Reading a minibinder's interface with Death-inducer obliterator 1

The starting design is a 66-residue minibinder that lays a loop and two helices against the TFIIS central domain of mouse Death-inducer obliterator 1. Every structure and effect described here comes from computer modelling of the interface, not from measurement.

Target: IRQNIRRSLKEILWKRVNDSDDLIMTENEVGKIALHIEKEMFNLFQVTDNRYKSKYRSIMFNLKDPKNQGLFHRVLREEISLAKLVRMKPEELVSKELSMWTEKPTKSVIESRTKLLNESK

Starting design: GNSNGSSYSYADIFDSEAEFKEYLNRTQQALYQRIRERFGASGDEEEIRRAREAVRRYFREKLRNF

Folding the sequences together gives this model.
Amino acid sequence: IRQNIRRSLKEILWKRVNDSDDLIMTENEVGKIALHIEKEMFNLFQVTDNRYKSKYRSIMFNLKDPKNQGLFHRVLREEISLAKLVRMKPEELVSKELSMWTEKPTKSVIESRTKLLNESK
Amino acid sequence: GNSNGSSYSYADIFDSEAEFKEYLNRTQQALYQRIRERFGASGDEEEIRRAREAVRRYFREKLRNF
């Protein structure tokens, strides 16, 4: 079960690397990331129950989405903590374009985002 | 659509079409709730309506990829 999920994660990530012109990674490096994602999911739930499977599905759904360019880049370049990745809710994993439709910024939201951007500099 | 030679399906991730539809609906409702929370204090009704329509269109399209 865990092995099948590791294989599925590696396969989609490897496909995205091969479809990308600007990601230079070996299959072994991609496999290590896939392994790490699965280990973080197991660490979070400690069992392979419906919560573990639901998290797997949410991550796979968004890694397979052709319109979600940002998630697989952040994952493969390790720009997002994999511990954080497995804690994200489905609505937080959607493409940036869809997220911007759901988060029409007010001035207070813009101020919060500006503070976060300054931290990331 | 414009699949651009990319062939993908969600049937190998979800146990059934019913589970896939439930996932889509649950995620869609969570995004609707996020819209309500973010816009509710200063809400522009037209902007809320456009945001909900964009979410609905996205998930309707995803349903076709099971």

In the binder's loop, Tyr8 rests on target Pro66, while Ser9, Tyr10 and Ile13 hydrogen-bond to target Lys64, Phe61 and Arg57, respectively. The first helix covers target Phe61 and runs past Glu91, and the second meets target Trp101, Leu98 and Asp65. Each step makes one or more swaps in the incumbent, the best binder so far.

Is p.Arg38Leu + p.Ser42Leu + p.Glu47Lys likely to harm binding?

Prediction: No, likely neutral, so the incumbent stays. Leu38 settles along target residues Thr102 to Pro105, where arginine only grazes. Leu42 finds new partners in target Ile110 and Arg113, as does Lys47 in target Trp101. However, the first helix loses packing against target Pro90 and Glu91, which may offset the gains.

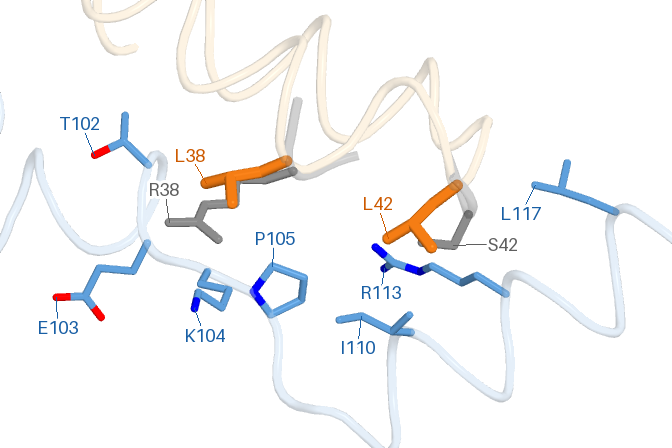
The swaps p.Arg38Leu + p.Ser42Leu, old side chains gray and new ones orange, with target residues including Thr102, Pro105, Ile110 and Arg113 in blue. Dashes in these pictures mark polar contacts in a single prediction; only those that persist from model to model count as bonds in the text.

Should I prioritize p.Ile48Met when choosing which binders to make?

Prediction: No particular reason; expected binding is about the same, and the swap is dropped. Neither hydrophobic side chain at this second-helix position keeps in touch with the target.

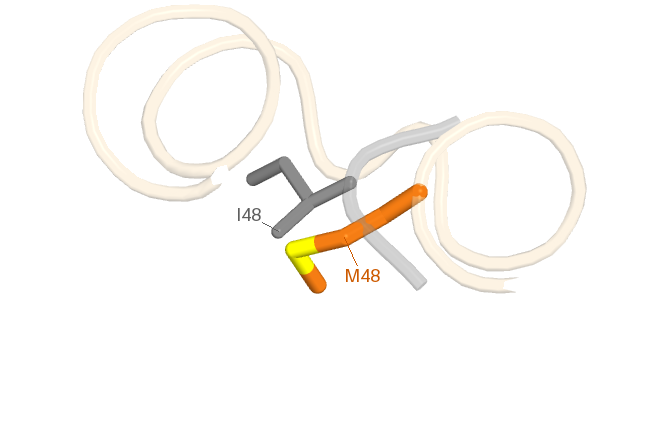
The swap p.Ile48Met, with no target residue close enough to draw.

Is p.Phe14Asp + p.Phe39Gln worth pursuing for binding?

Prediction: No, it is predicted to bind far worse. In the incumbent, the loop's Phe14 lies against target Arg57, and the first helix's Phe39 against target Glu103 and Lys104. Aromatic rings can cover the hydrocarbon stems of charged residues, which polar replacements may do poorly. The variant cannot be placed reliably, and neither swap can be blamed alone.

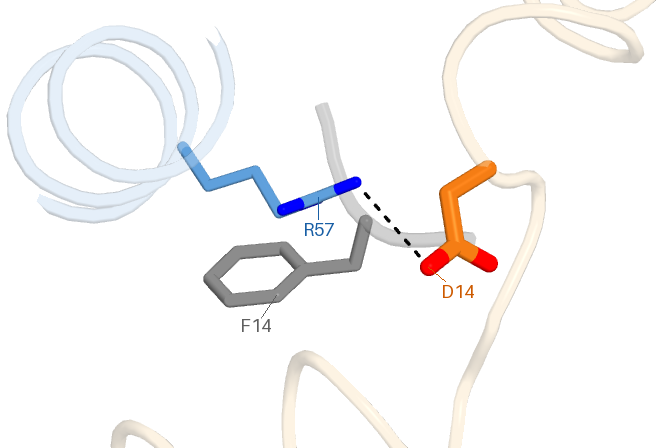
The swap p.Phe14Asp with target Arg57, the old binder laid onto the new pose.

Can I order p.Ala51Gly + p.Ala54Val + p.Arg64Gln without worrying about losing binding?

Prediction: Yes, binding is expected to improve, and this becomes the incumbent. On the second helix, Val54 keeps alanine's contact with target Trp101 and adds Glu97. Gly51 largely lets go of that tryptophan, while binder Ile35 picks it up. Position 64 has no lasting contact either way. A better fit around the target's ring is plausible, though the swaps share the credit.

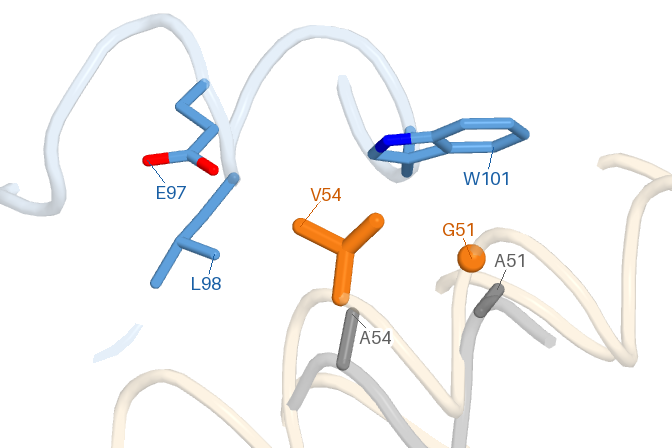
The swaps p.Ala51Gly + p.Ala54Val with target Glu97, Leu98 and Trp101.

Is it true that p.Ile13Met would leave binding unaffected?

Prediction: Probably not; modelled binding seems to drop, so Ile13 stays. Methionine preserves the contacts with target Arg57, Met60 and Lys64 and also reaches Phe61. Yet binder Phe20 loses target Phe61, and binder Tyr23 loses target Pro90. The longer side chain may crowd its own neighbours.

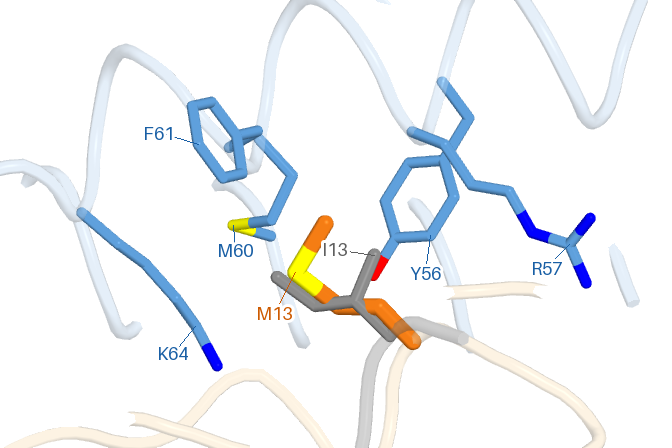
The swap p.Ile13Met with target Tyr56, Arg57, Met60, Phe61 and Lys64.

Is the p.Glu47Gln variant a stronger or weaker binder than the incumbent?

Prediction: Slightly stronger as modelled, so it takes over. Glu47 leans on target Trp101, whereas glutamine only brushes it. Contact shrinks, so packing does not explain this small gain.

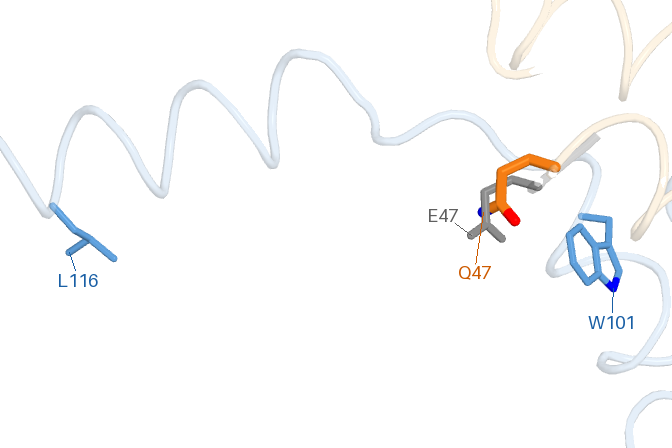
The swap p.Glu47Gln with target Trp101 and Leu116.

Is p.Asn2Pro + p.Ser3Pro + p.Glu53Ala likely to harm binding?

Prediction: No, it is computed to be beneficial, and all three swaps carry forward. None of these positions holds onto the target before or after. Prolines restrict a loop's motion and alanine favors helices, so the benefit may lie in the binder's own shape.

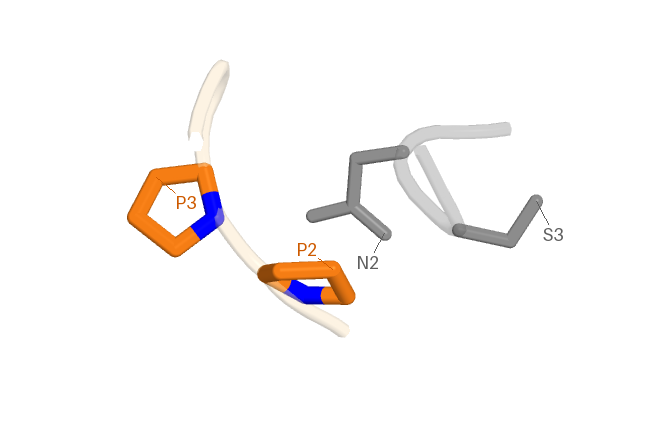
The swaps p.Asn2Pro + p.Ser3Pro, the old binder laid onto the new pose, with no target residue in drawing range.

Should I prioritize p.Gln47Tyr + p.Val55Met?

Prediction: No particular reason; predicted binding is about level, and the incumbent stands. Tyr47 goes beyond glutamine's light touch, pressing against target Trp101 and Val109 and hydrogen-bonding to the tryptophan's backbone. Met55, like valine, only skims the target. Meanwhile, binder Tyr10 loses its hydrogen bond to target Phe61 and its packing with Lys64, so gains and losses may cancel.

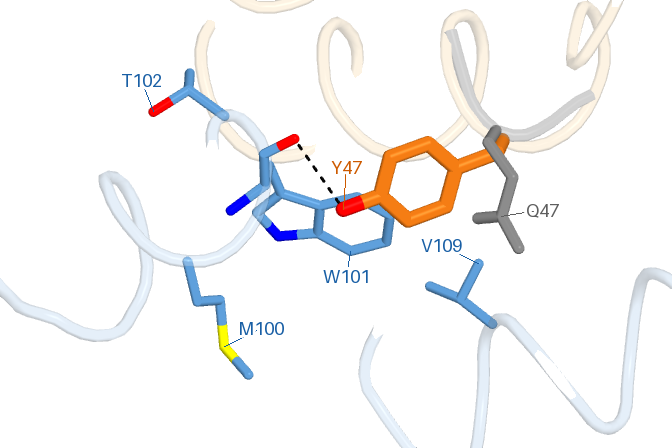
The swap p.Gln47Tyr with target Met100, Trp101, Thr102 and Val109, the old binder laid onto the new pose.

Is p.Tyr8Val + p.Gln28Ala + p.Gln47Arg worth pursuing?

Prediction: No, it is expected to bind worse and is set aside. Val8 still meets target Pro66, but without the flat aromatic face that suits a proline ring. Position 28 remains off the interface, and position 47 still just brushes target Trp101. Binder Arg38 also loses its hold on that tryptophan, so either end of the interface could be responsible.

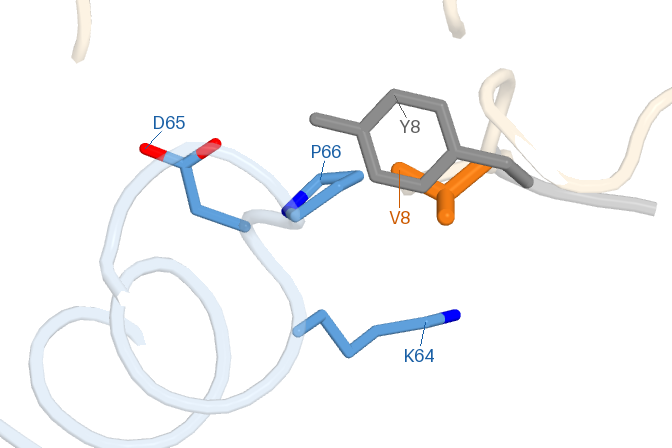
The swap p.Tyr8Val with target Lys64, Asp65 and Pro66.

Can I order p.Val55Met alone without worrying about losing binding?

Prediction: Yes, modelled binding holds steady, though Val55 is retained. Methionine turns a glancing contact with target Leu98 into fuller packing, but binder Val54 parts from target Glu97 and the binder's Tyr10 hydrogen bond disappears. The extra reach brings no evident net benefit.

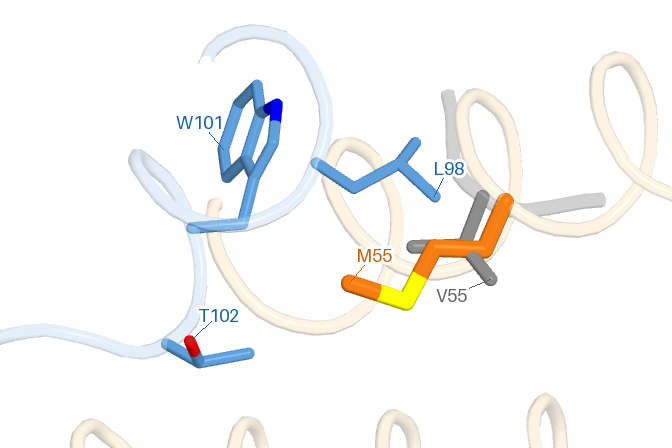
The swap p.Val55Met with target Leu98, Trp101 and Thr102.

Is it true that p.Arg50Glu + p.Lys62Glu would leave binding unaffected?

Prediction: Yes, computed binding is essentially unaffected, and the incumbent remains. Glu62 replaces a salt bridge to target Asp65 with two neighbouring negative charges, which looks costly. However, positions 50 and 62 still lie against target Trp101 and Phe61, respectively, suggesting that their packing may matter more than their charge.

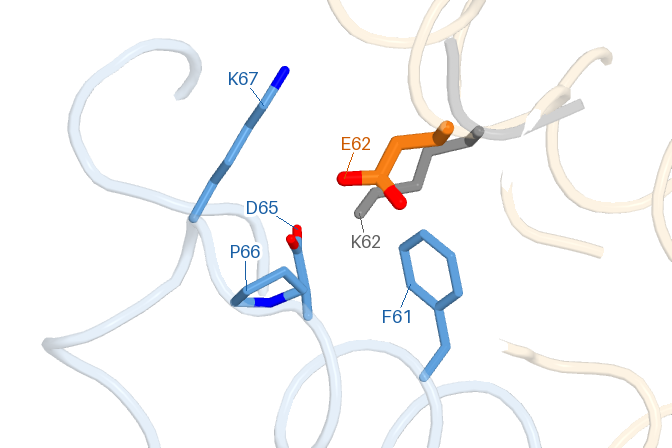
The swap p.Lys62Glu with target Phe61, Asp65, Pro66 and Lys67.

Is p.Tyr32Phe + p.Asn65His a stronger or weaker binder than the incumbent?

Prediction: Stronger as modelled, and both swaps are kept. Neither position, one on each helix, engages the target steadily before or after. Binder Tyr58 gains contact with target Phe61, hinting at an indirect adjustment, but the cause is unclear.

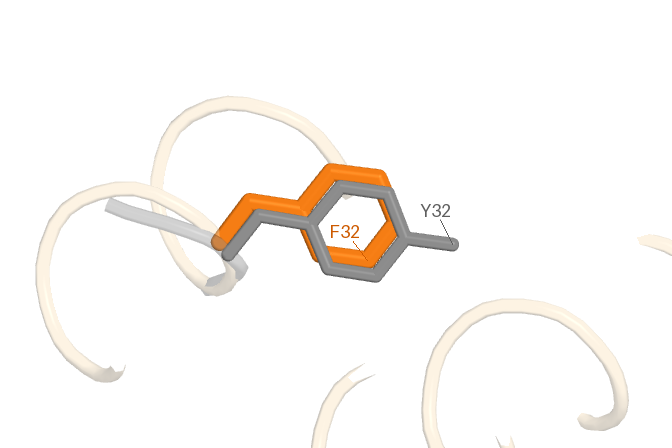
The swap p.Tyr32Phe, with no target residue near enough to show.

Is p.Tyr8Val + p.Ser42Glu likely to harm binding?

Prediction: Yes, it is predicted to be harmful, so neither swap is kept. Val8 touches target Lys64 as well as Pro66, while position 42 stays out of contact. Nearby, binder Ile13 loses target Lys64, and binder Glu19 loses its salt bridge to target Arg57. A second setback involving Val8 suggests that the tyrosine helps seat the loop, although that swap is not isolated.

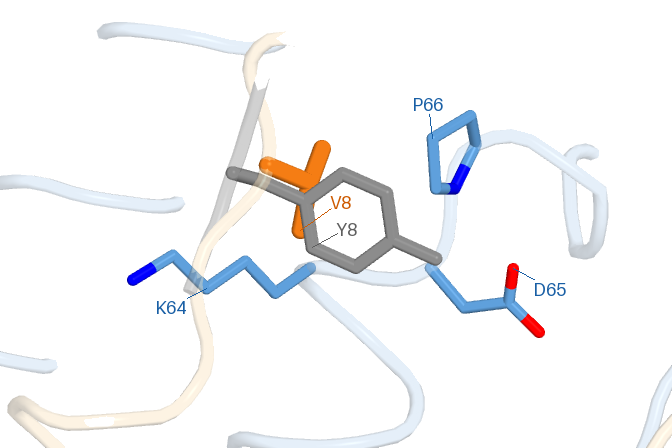
The swap p.Tyr8Val beside target Lys64, Asp65 and Pro66.

Should I prioritize p.Phe20Glu + p.Arg34Asn + p.Ile35Leu?

Prediction: No, deprioritize it; expected binding falls sharply. Glu20 gives up phenylalanine's contact with target Phe61. The short, neutral Asn34 keeps target Thr102 but forfeits arginine's salt bridges to Glu91 and Glu92. Leu35 retains target Trp101 and adds Thr102. The lost aromatic packing and charge pairing are the likeliest causes, though their shares cannot be separated.

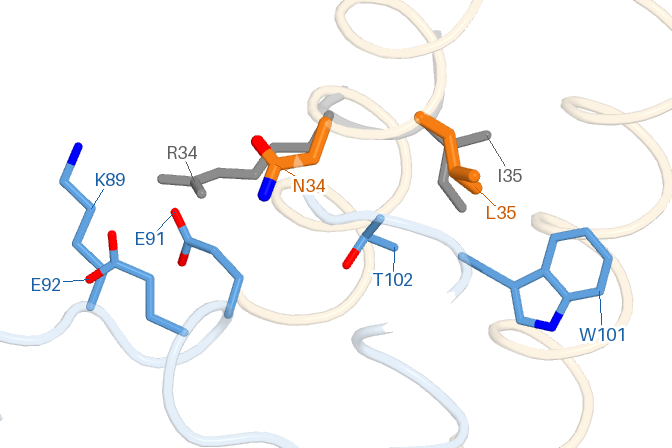
The swaps p.Arg34Asn + p.Ile35Leu with target Lys89, Glu91, Glu92, Trp101 and Thr102.

Is p.Lys21Glu + p.Glu46Ala + p.Lys62Asn worth pursuing?

Prediction: No, it is computed to bind far worse, and the incumbent holds. Positions 21 and 46 have no regular target partner in either design. Asn62 stays against target Phe61 but loses the salt bridge to Asp65, and binder Tyr58 slips off that phenylalanine. Since the Glu62 variant loses the same bridge without evident cost, the bridge alone is a poor explanation.

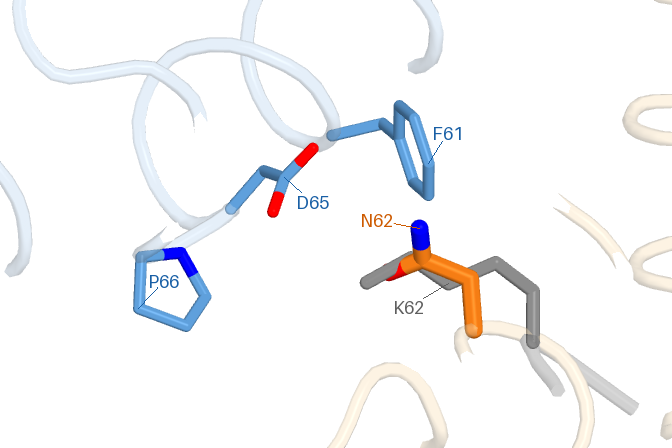
The swap p.Lys62Asn with target Phe61, Asp65 and Pro66.

The best design overall carries p.Asn2Pro + p.Ser3Pro + p.Tyr32Phe + p.Glu47Gln + p.Ala51Gly + p.Glu53Ala + p.Ala54Val + p.Arg64Gln + p.Asn65His. It is predicted to bind far better than the start, with a confidently modelled interface.

Final design: GPPNGSSYSYADIFDSEAEFKEYLNRTQQALFQRIRERFGASGDEEQIRRGRAVVRRYFREKLQHF

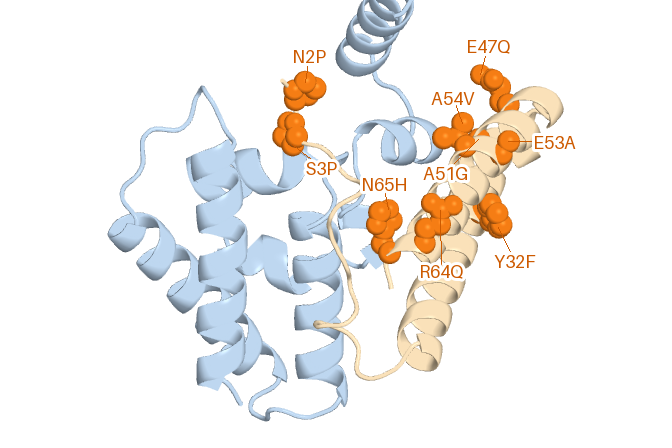
The final complex, target pale blue and binder pale orange, with side chains that differ from the start as orange spheres.

What does this target want from a binder? The predictions favor aromatic and hydrophobic cover for target Phe61, supplied by binder Tyr10, Phe20, Tyr23, Leu24 and Tyr58. In the binder's loop, they favor rings at positions 8 and 14 and probably isoleucine over methionine at 13. Target Trp101 is surrounded by binder Ile35, Arg38, Phe39, Arg50 and Val54, with a slight preference for glutamine over glutamate at binder position 47. Charges complete the fit: binder Asp12, Asp15 and Glu19 pair with target Lys64 or Arg57, and binder Arg34 with target Glu91 and Glu92.

The predictions disfavor combinations that replace interface rings with small or polar residues, or that shorten binder Arg34 or Lys62 to asparagine. They show little reward for extra contacts that come with losses elsewhere, and they support exploring positions off the interface, where swaps may help the existing contacts sit better.